# A nanobody against a DUF5615 domain-containing protein

The nanobody covered a helical patch, an N-terminal loop and a short strand on the target, a DUF5615 domain-containing protein from an Alphaproteobacteria bacterium. All structures and outcomes here came from modeling, so each statement about binding is a prediction, not a measurement.

Target: MAHTGGGHLGLSLRDALLLDMNLPPSVANWLRSEGHDALHVRDLGLSGAPDSEIFARAAADGRIVVTFDLDFGEVAGLLRDAGAGAILLRLRLTTRRHLQERLRAVLSTAAAALEAGAIVVAEDARIRIRLAPSSGG

Starting nanobody: EVQLQESGGGLVQAGGSLRLSCAASGSLSGLVYMGWYRQAPGKQREVVAVIFNSGTIRYVDSVKGRFTISRDNAKNTVYLQMNSLKPEDTAVYYCNVLLLRGDYEMEWGKGTLVTVSS

Numbering is sequential along each chain, with no antibody scheme. Initially, the binder's CDR2 paired its backbone with target Leu11 and Leu13, Tyr33 and Tyr37 lay against the target helix, and CDR3 reached target Ile129 to Leu131. Each step applied binder mutations to the running best and was compared with it.

## Step 1: Y104L

Binder Tyr104, in CDR3, rested against target Ala118, Ile129, Arg130 and Leu131. With leucine there, computed binding went down sharply. No reliable pose emerged, suggesting that this design depended on the larger side chain.

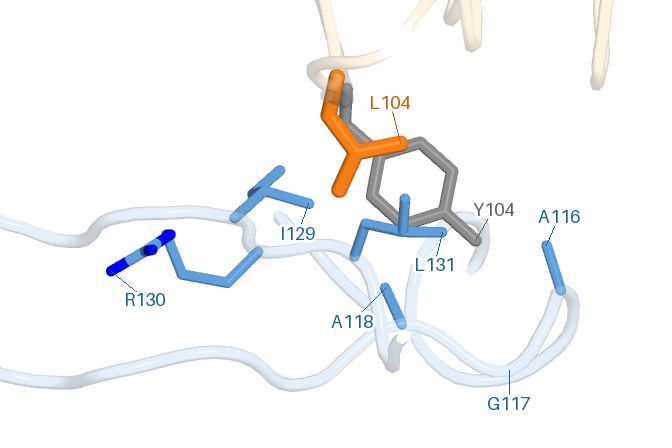
Y104L overlaid on the earlier pose near target Ile129 to Leu131, with the old side chain gray, the new one orange and target residues blue. In every panel, a dashed line is a polar contact in that particular model; the text counts only contacts that most of the models share.

## Step 2: L100Y and Y104L

Binder Leu100 touched target Leu131, alongside Tyr104. Exchanging their residue types was predicted to impair binding severely. The complex was too uncertain to interpret, but the nearby tyrosine evidently did not compensate.

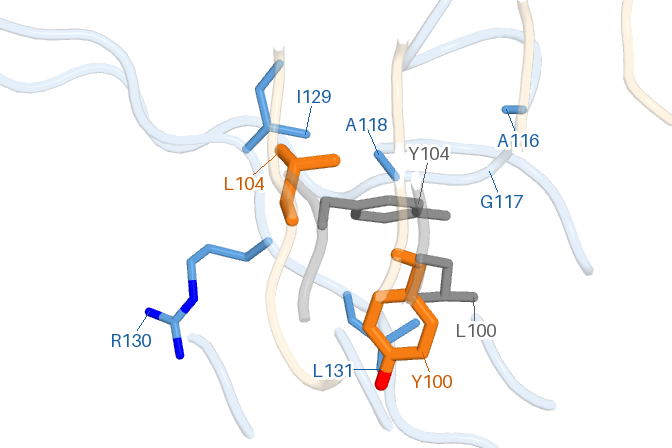
L100Y and Y104L on the earlier pose, near target Ala118 and Leu131.

## Step 3: F52I, I57D and Y59W

In CDR2, Phe52 contacted target Glu115 and Ala116, while Ile57 and Tyr59 touched target Gly10 and made backbone hydrogen bonds to that loop. The triple mutant outperformed the start in silico and became the running best.

The pose shifted. Ile52 kept target Ala116, Asp57 had no lasting partner, and Trp59 met target His8. Binder Tyr33 gained target Ala113, and Tyr37 gained Ala112 and a hydrogen bond to the Ala111 backbone, while Tyr104 lost Ala118. Better seating on the helix may have outweighed the lost loop bonds, though no single mutation could be credited.

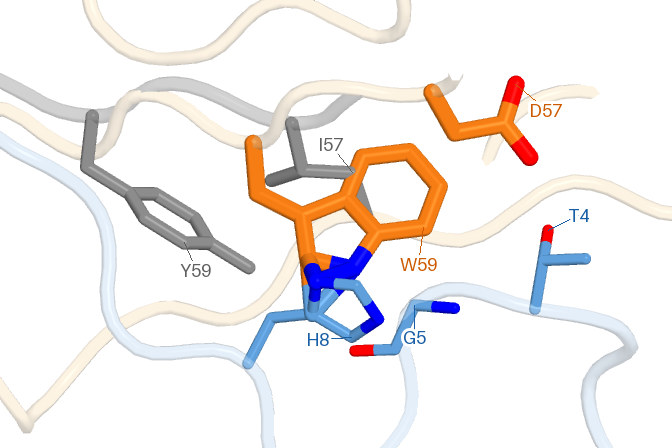
Y59W and I57D near target Thr4, Gly5 and His8, with the old binder overlaid on the new pose.

## Step 4: W59Y and Y104L

Binder Trp59 lay against target His8, and Tyr104 now hydrogen-bonded to the target Leu131 backbone while touching Ile129 to Leu131. The predicted effect was strongly negative. The model found no convincing placement, echoing the earlier Leu104 variants.

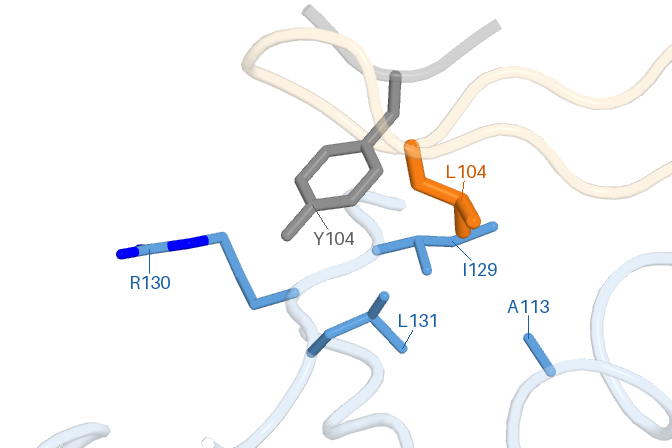
Y104L on the earlier pose, beside target Ala113 and Ile129 to Leu131.

## Step 5: D57I and Y104L

Binder Asp57 lacked a regular partner, whereas Tyr104 held the target strand. This pair was expected to reduce affinity greatly. Without a dependable pose, the contribution of Ile57 could not be read.

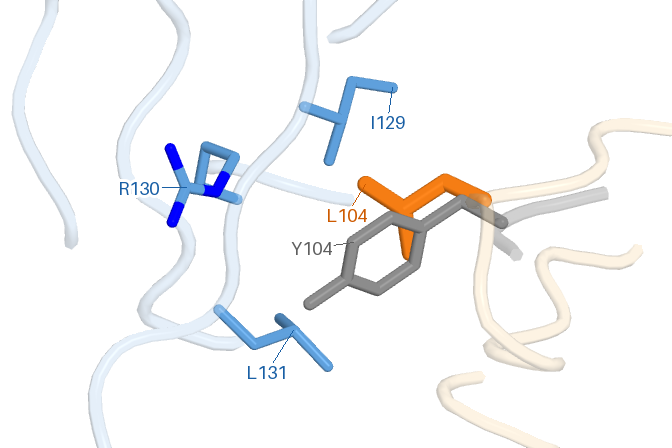
Y104L on the earlier pose, facing target Ile129, Arg130 and Leu131.

## Step 6: V50M, R58I and Y104L

Binder Val50 touched target Ala112, Arg58 formed a salt bridge with target Glu115, and Tyr104 remained on the strand. Computed binding fell steeply, and the placement became uncertain. Lost charge pairing, crowding by methionine and the smaller residue at 104 were all possible causes.

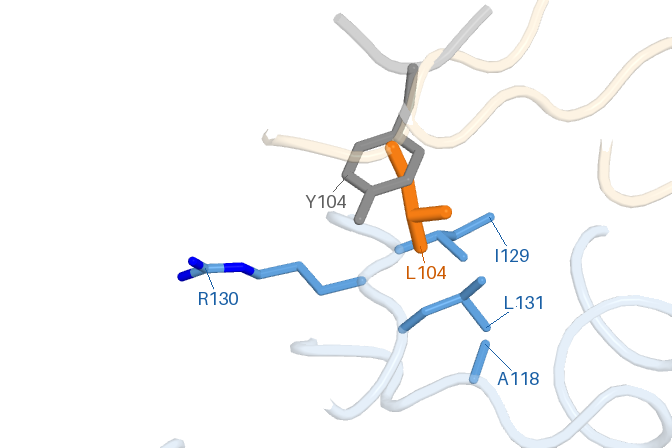
Y104L near target Ala118 and Ile129 to Leu131.

## Step 7: Y33N

Binder Tyr33, in CDR1, covered target Ala112 and Ala113. Asparagine underperformed by a wide margin in silico. No credible complex formed, probably because a short polar side chain could not cover these methyl groups as a ring did.

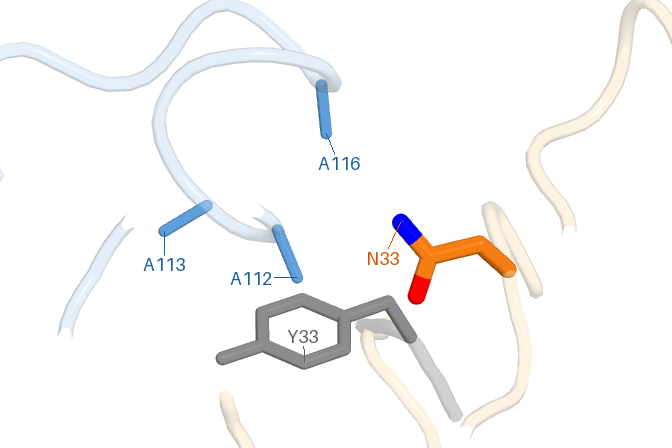
Y33N opposite target Ala112, Ala113 and Ala116.

## Step 8: R58K and W59Y

Binder Arg58 paired with target Glu115, and Trp59 touched target His8. Together the mutations were predicted to improve binding, and both were kept.

Lys58 retained the salt bridge, lay along target Leu11 and Leu13, and hydrogen-bonded to the target backbone at Gly83 and Glu115. Tyr59 recovered its contact with target Gly10 and backbone bonds to Leu11 and Leu13, while binder Lys64 bonded to target Ser12. The pair apparently tied the loop and helix together.

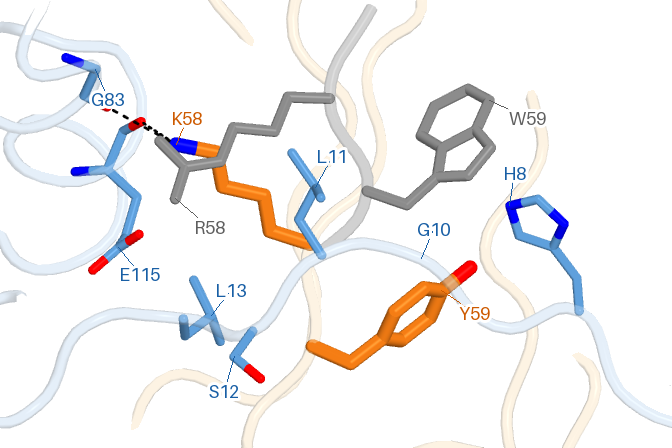
R58K and W59Y among target Gly10 to Leu13 and Glu115, with the old binder overlaid on the new pose.

## Step 9: L31F and Y104L

Binder Leu31, in CDR1, made no persistent target contact, and Tyr104 still packed on and hydrogen-bonded to the strand. Computed binding went up, making this the running best.

Phe31 also stayed clear of the target. Leu104 lost the hydrogen bond but still touched target Ile129 to Leu131. Binder Tyr33 gained target Ala116, and Val50 lost Ala112. Phe31 or the revised CDR2 may have made leucine viable, but the contacts did not show how.

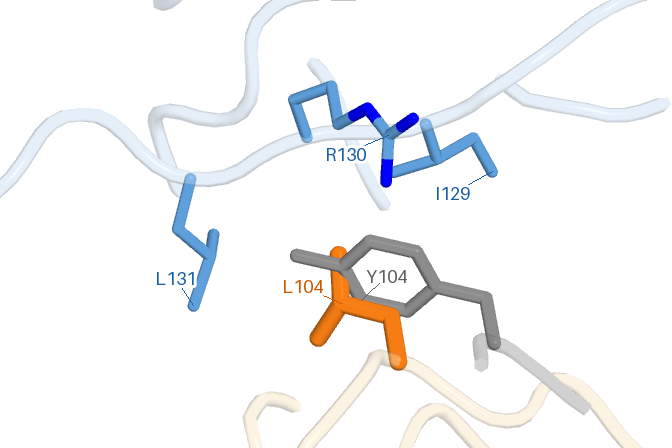
Y104L against target Ile129, Arg130 and Leu131.

## Step 10: Y33R, T56M and L104F

Binder Tyr33 covered target Ala112, Ala113 and Ala116, Thr56 touched target Leu11, and Leu104 sat on the strand. The predicted effect was heavily negative, with no trustworthy pose. A charge facing the alanines was a plausible cause, consistent with Y33N, but was not isolated.

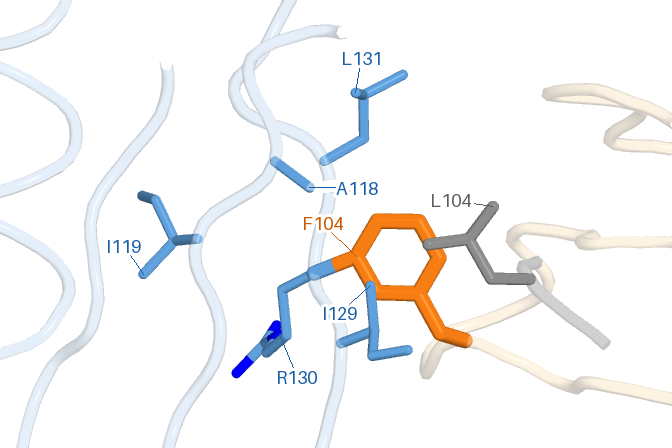
L104F near target Ala118, Ile119 and Ile129 to Leu131.

## Step 11: D57I

Binder Asp57 by now made a backbone hydrogen bond with target Leu11. Restoring isoleucine was expected to enhance affinity, and it was carried forward. Ile57 kept that bond and added packing on target Gly10. Its branched, nonpolar side chain likely suited both the extended backbone and the uncharged surface.

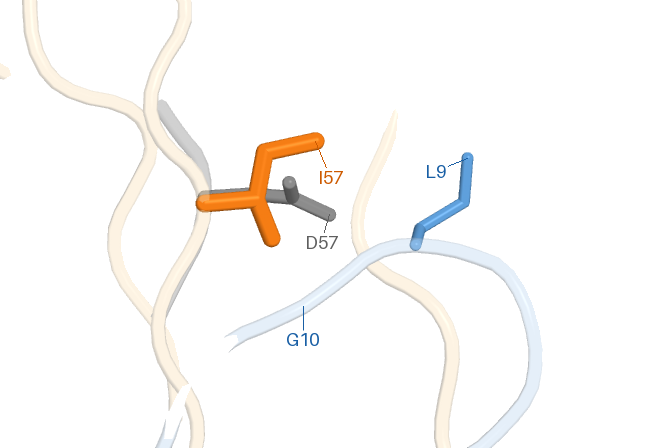
D57I beside target Leu9 and Gly10.

## Step 12: S29V and M106Q

Binder Ser29 had no stable target contact, while Met106, in CDR3, leaned on target Ile129. The variant underperformed in silico. Val29 found no partner either, and Gln106 only grazed target Thr109 and Ile129, so weakened hydrophobic packing was the likelier explanation.

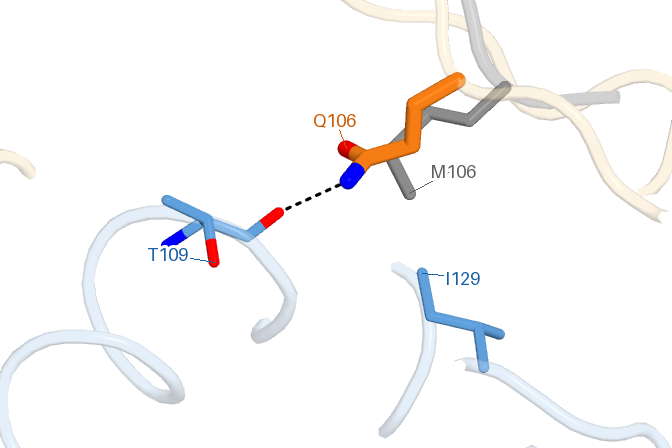
M106Q near target Thr109 and Ile129.

## Step 13: L104Y

Binder Leu104 spanned target Ile129 to Leu131. Reverting to tyrosine was predicted to impair binding. Tyr104 regained its hydrogen bond to the target Leu131 backbone but packed only on that residue. In this background, broader coverage seemed worth more than the bond, although earlier designs had favored tyrosine.

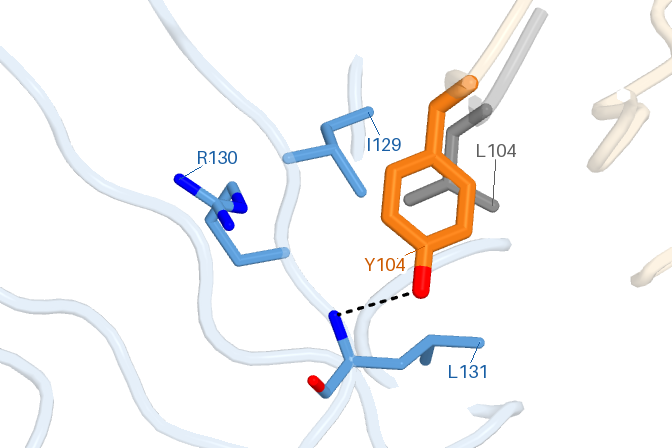
L104Y alongside target Ile129, Arg130 and Leu131.

## Step 14: I52V and Y59S

Binder Ile52 touched target Ala116, and Tyr59 covered target Gly10 while pairing with the loop backbone. Computed binding dropped substantially. Val52 kept its contact and Ser59 the backbone bonds, but position 59 no longer covered Gly10, and binder Lys58 stopped packing on target Glu115. Backbone pairing alone appeared insufficient, though valine may have contributed to the loss.

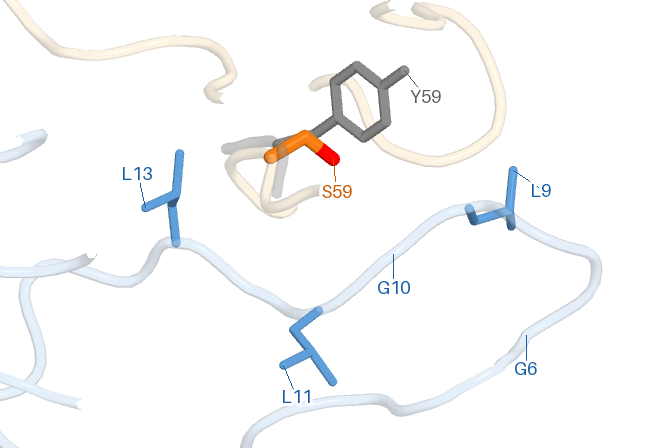
Y59S beside target Gly10, Leu11 and Leu13.

## Step 15: I52A, L98F and M106I

Binder Ile52 met target Ala116, Leu98 brushed target Ala113 and Ile129, and Met106 contacted Ile129. These mutations were expected to reduce affinity markedly. The pose was unresolved, leaving lost packing at 52 and crowding in CDR3 as conjectures.

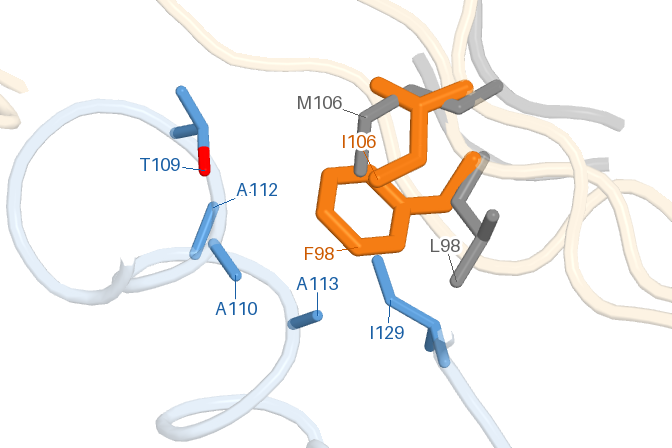
L98F and M106I on the earlier pose, near target Thr109, Ala113 and Ile129.

## Step 16: K58I and M106W

Binder Lys58 touched target Leu11 and Leu13 and formed a salt bridge with Glu115, despite the like charge of target Arg14 nearby. Met106 rested on target Ile129. The predicted effect was large and negative, and no placement was convincing. Isoleucine could not pair with glutamate, as in step 6, but the bulky tryptophan may also have interfered.

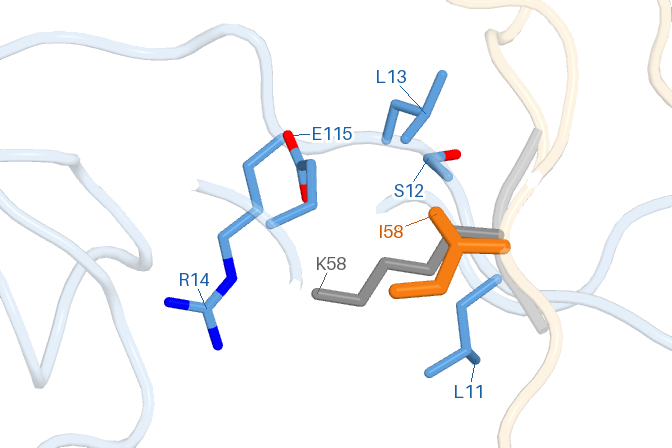
K58I on the earlier pose, among target Leu11 to Arg14 and Glu115.

## The resulting design

The best design came from step 11 and differed from the start by L31F, F52I, R58K and Y104L. It far outperformed the start in silico, with a confidently modeled interface.

Final nanobody: EVQLQESGGGLVQAGGSLRLSCAASGSLSGFVYMGWYRQAPGKQREVVAVIINSGTIKYVDSVKGRFTISRDNAKNTVYLQMNSLKPEDTAVYYCNVLLLRGDLEMEWGKGTLVTVSS

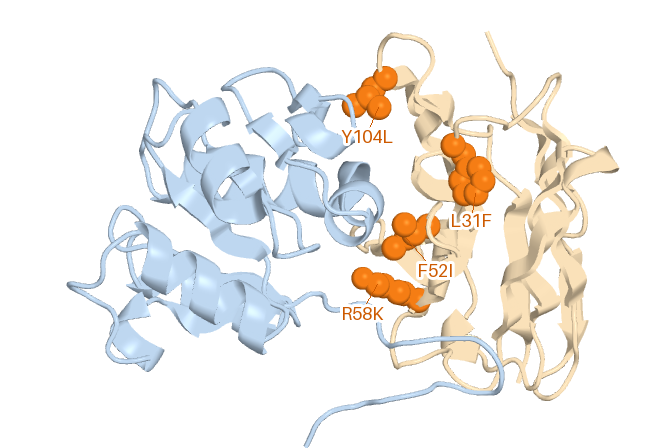
The final complex, with the target pale blue, the binder pale orange and side chains differing from the start as orange spheres.

## What the target wants

The predictions favored nonpolar cover over target Ala112, Ala113 and Ala116, supplied by binder Tyr33 and Ile52, with framework Tyr37 hydrogen-bonding to the helix backbone. On the target loop, they favored backbone pairing with Leu11 and Leu13, backed by Ile57 and Tyr59 over Gly10. A positive residue at binder 58, lysine in the best design, suited target Glu115. Target Ile129 to Leu131 suited hydrophobic side chains at binder 104 and 106, though leucine at 104 succeeded only with Phe31 and the revised CDR2 present.

The clearest change to avoid was a small polar residue at 33. Designs that removed the charge at 58, shrank 52 below isoleucine, put serine at 59 or replaced Met106 also fared worse in the predictions, though always alongside other mutations.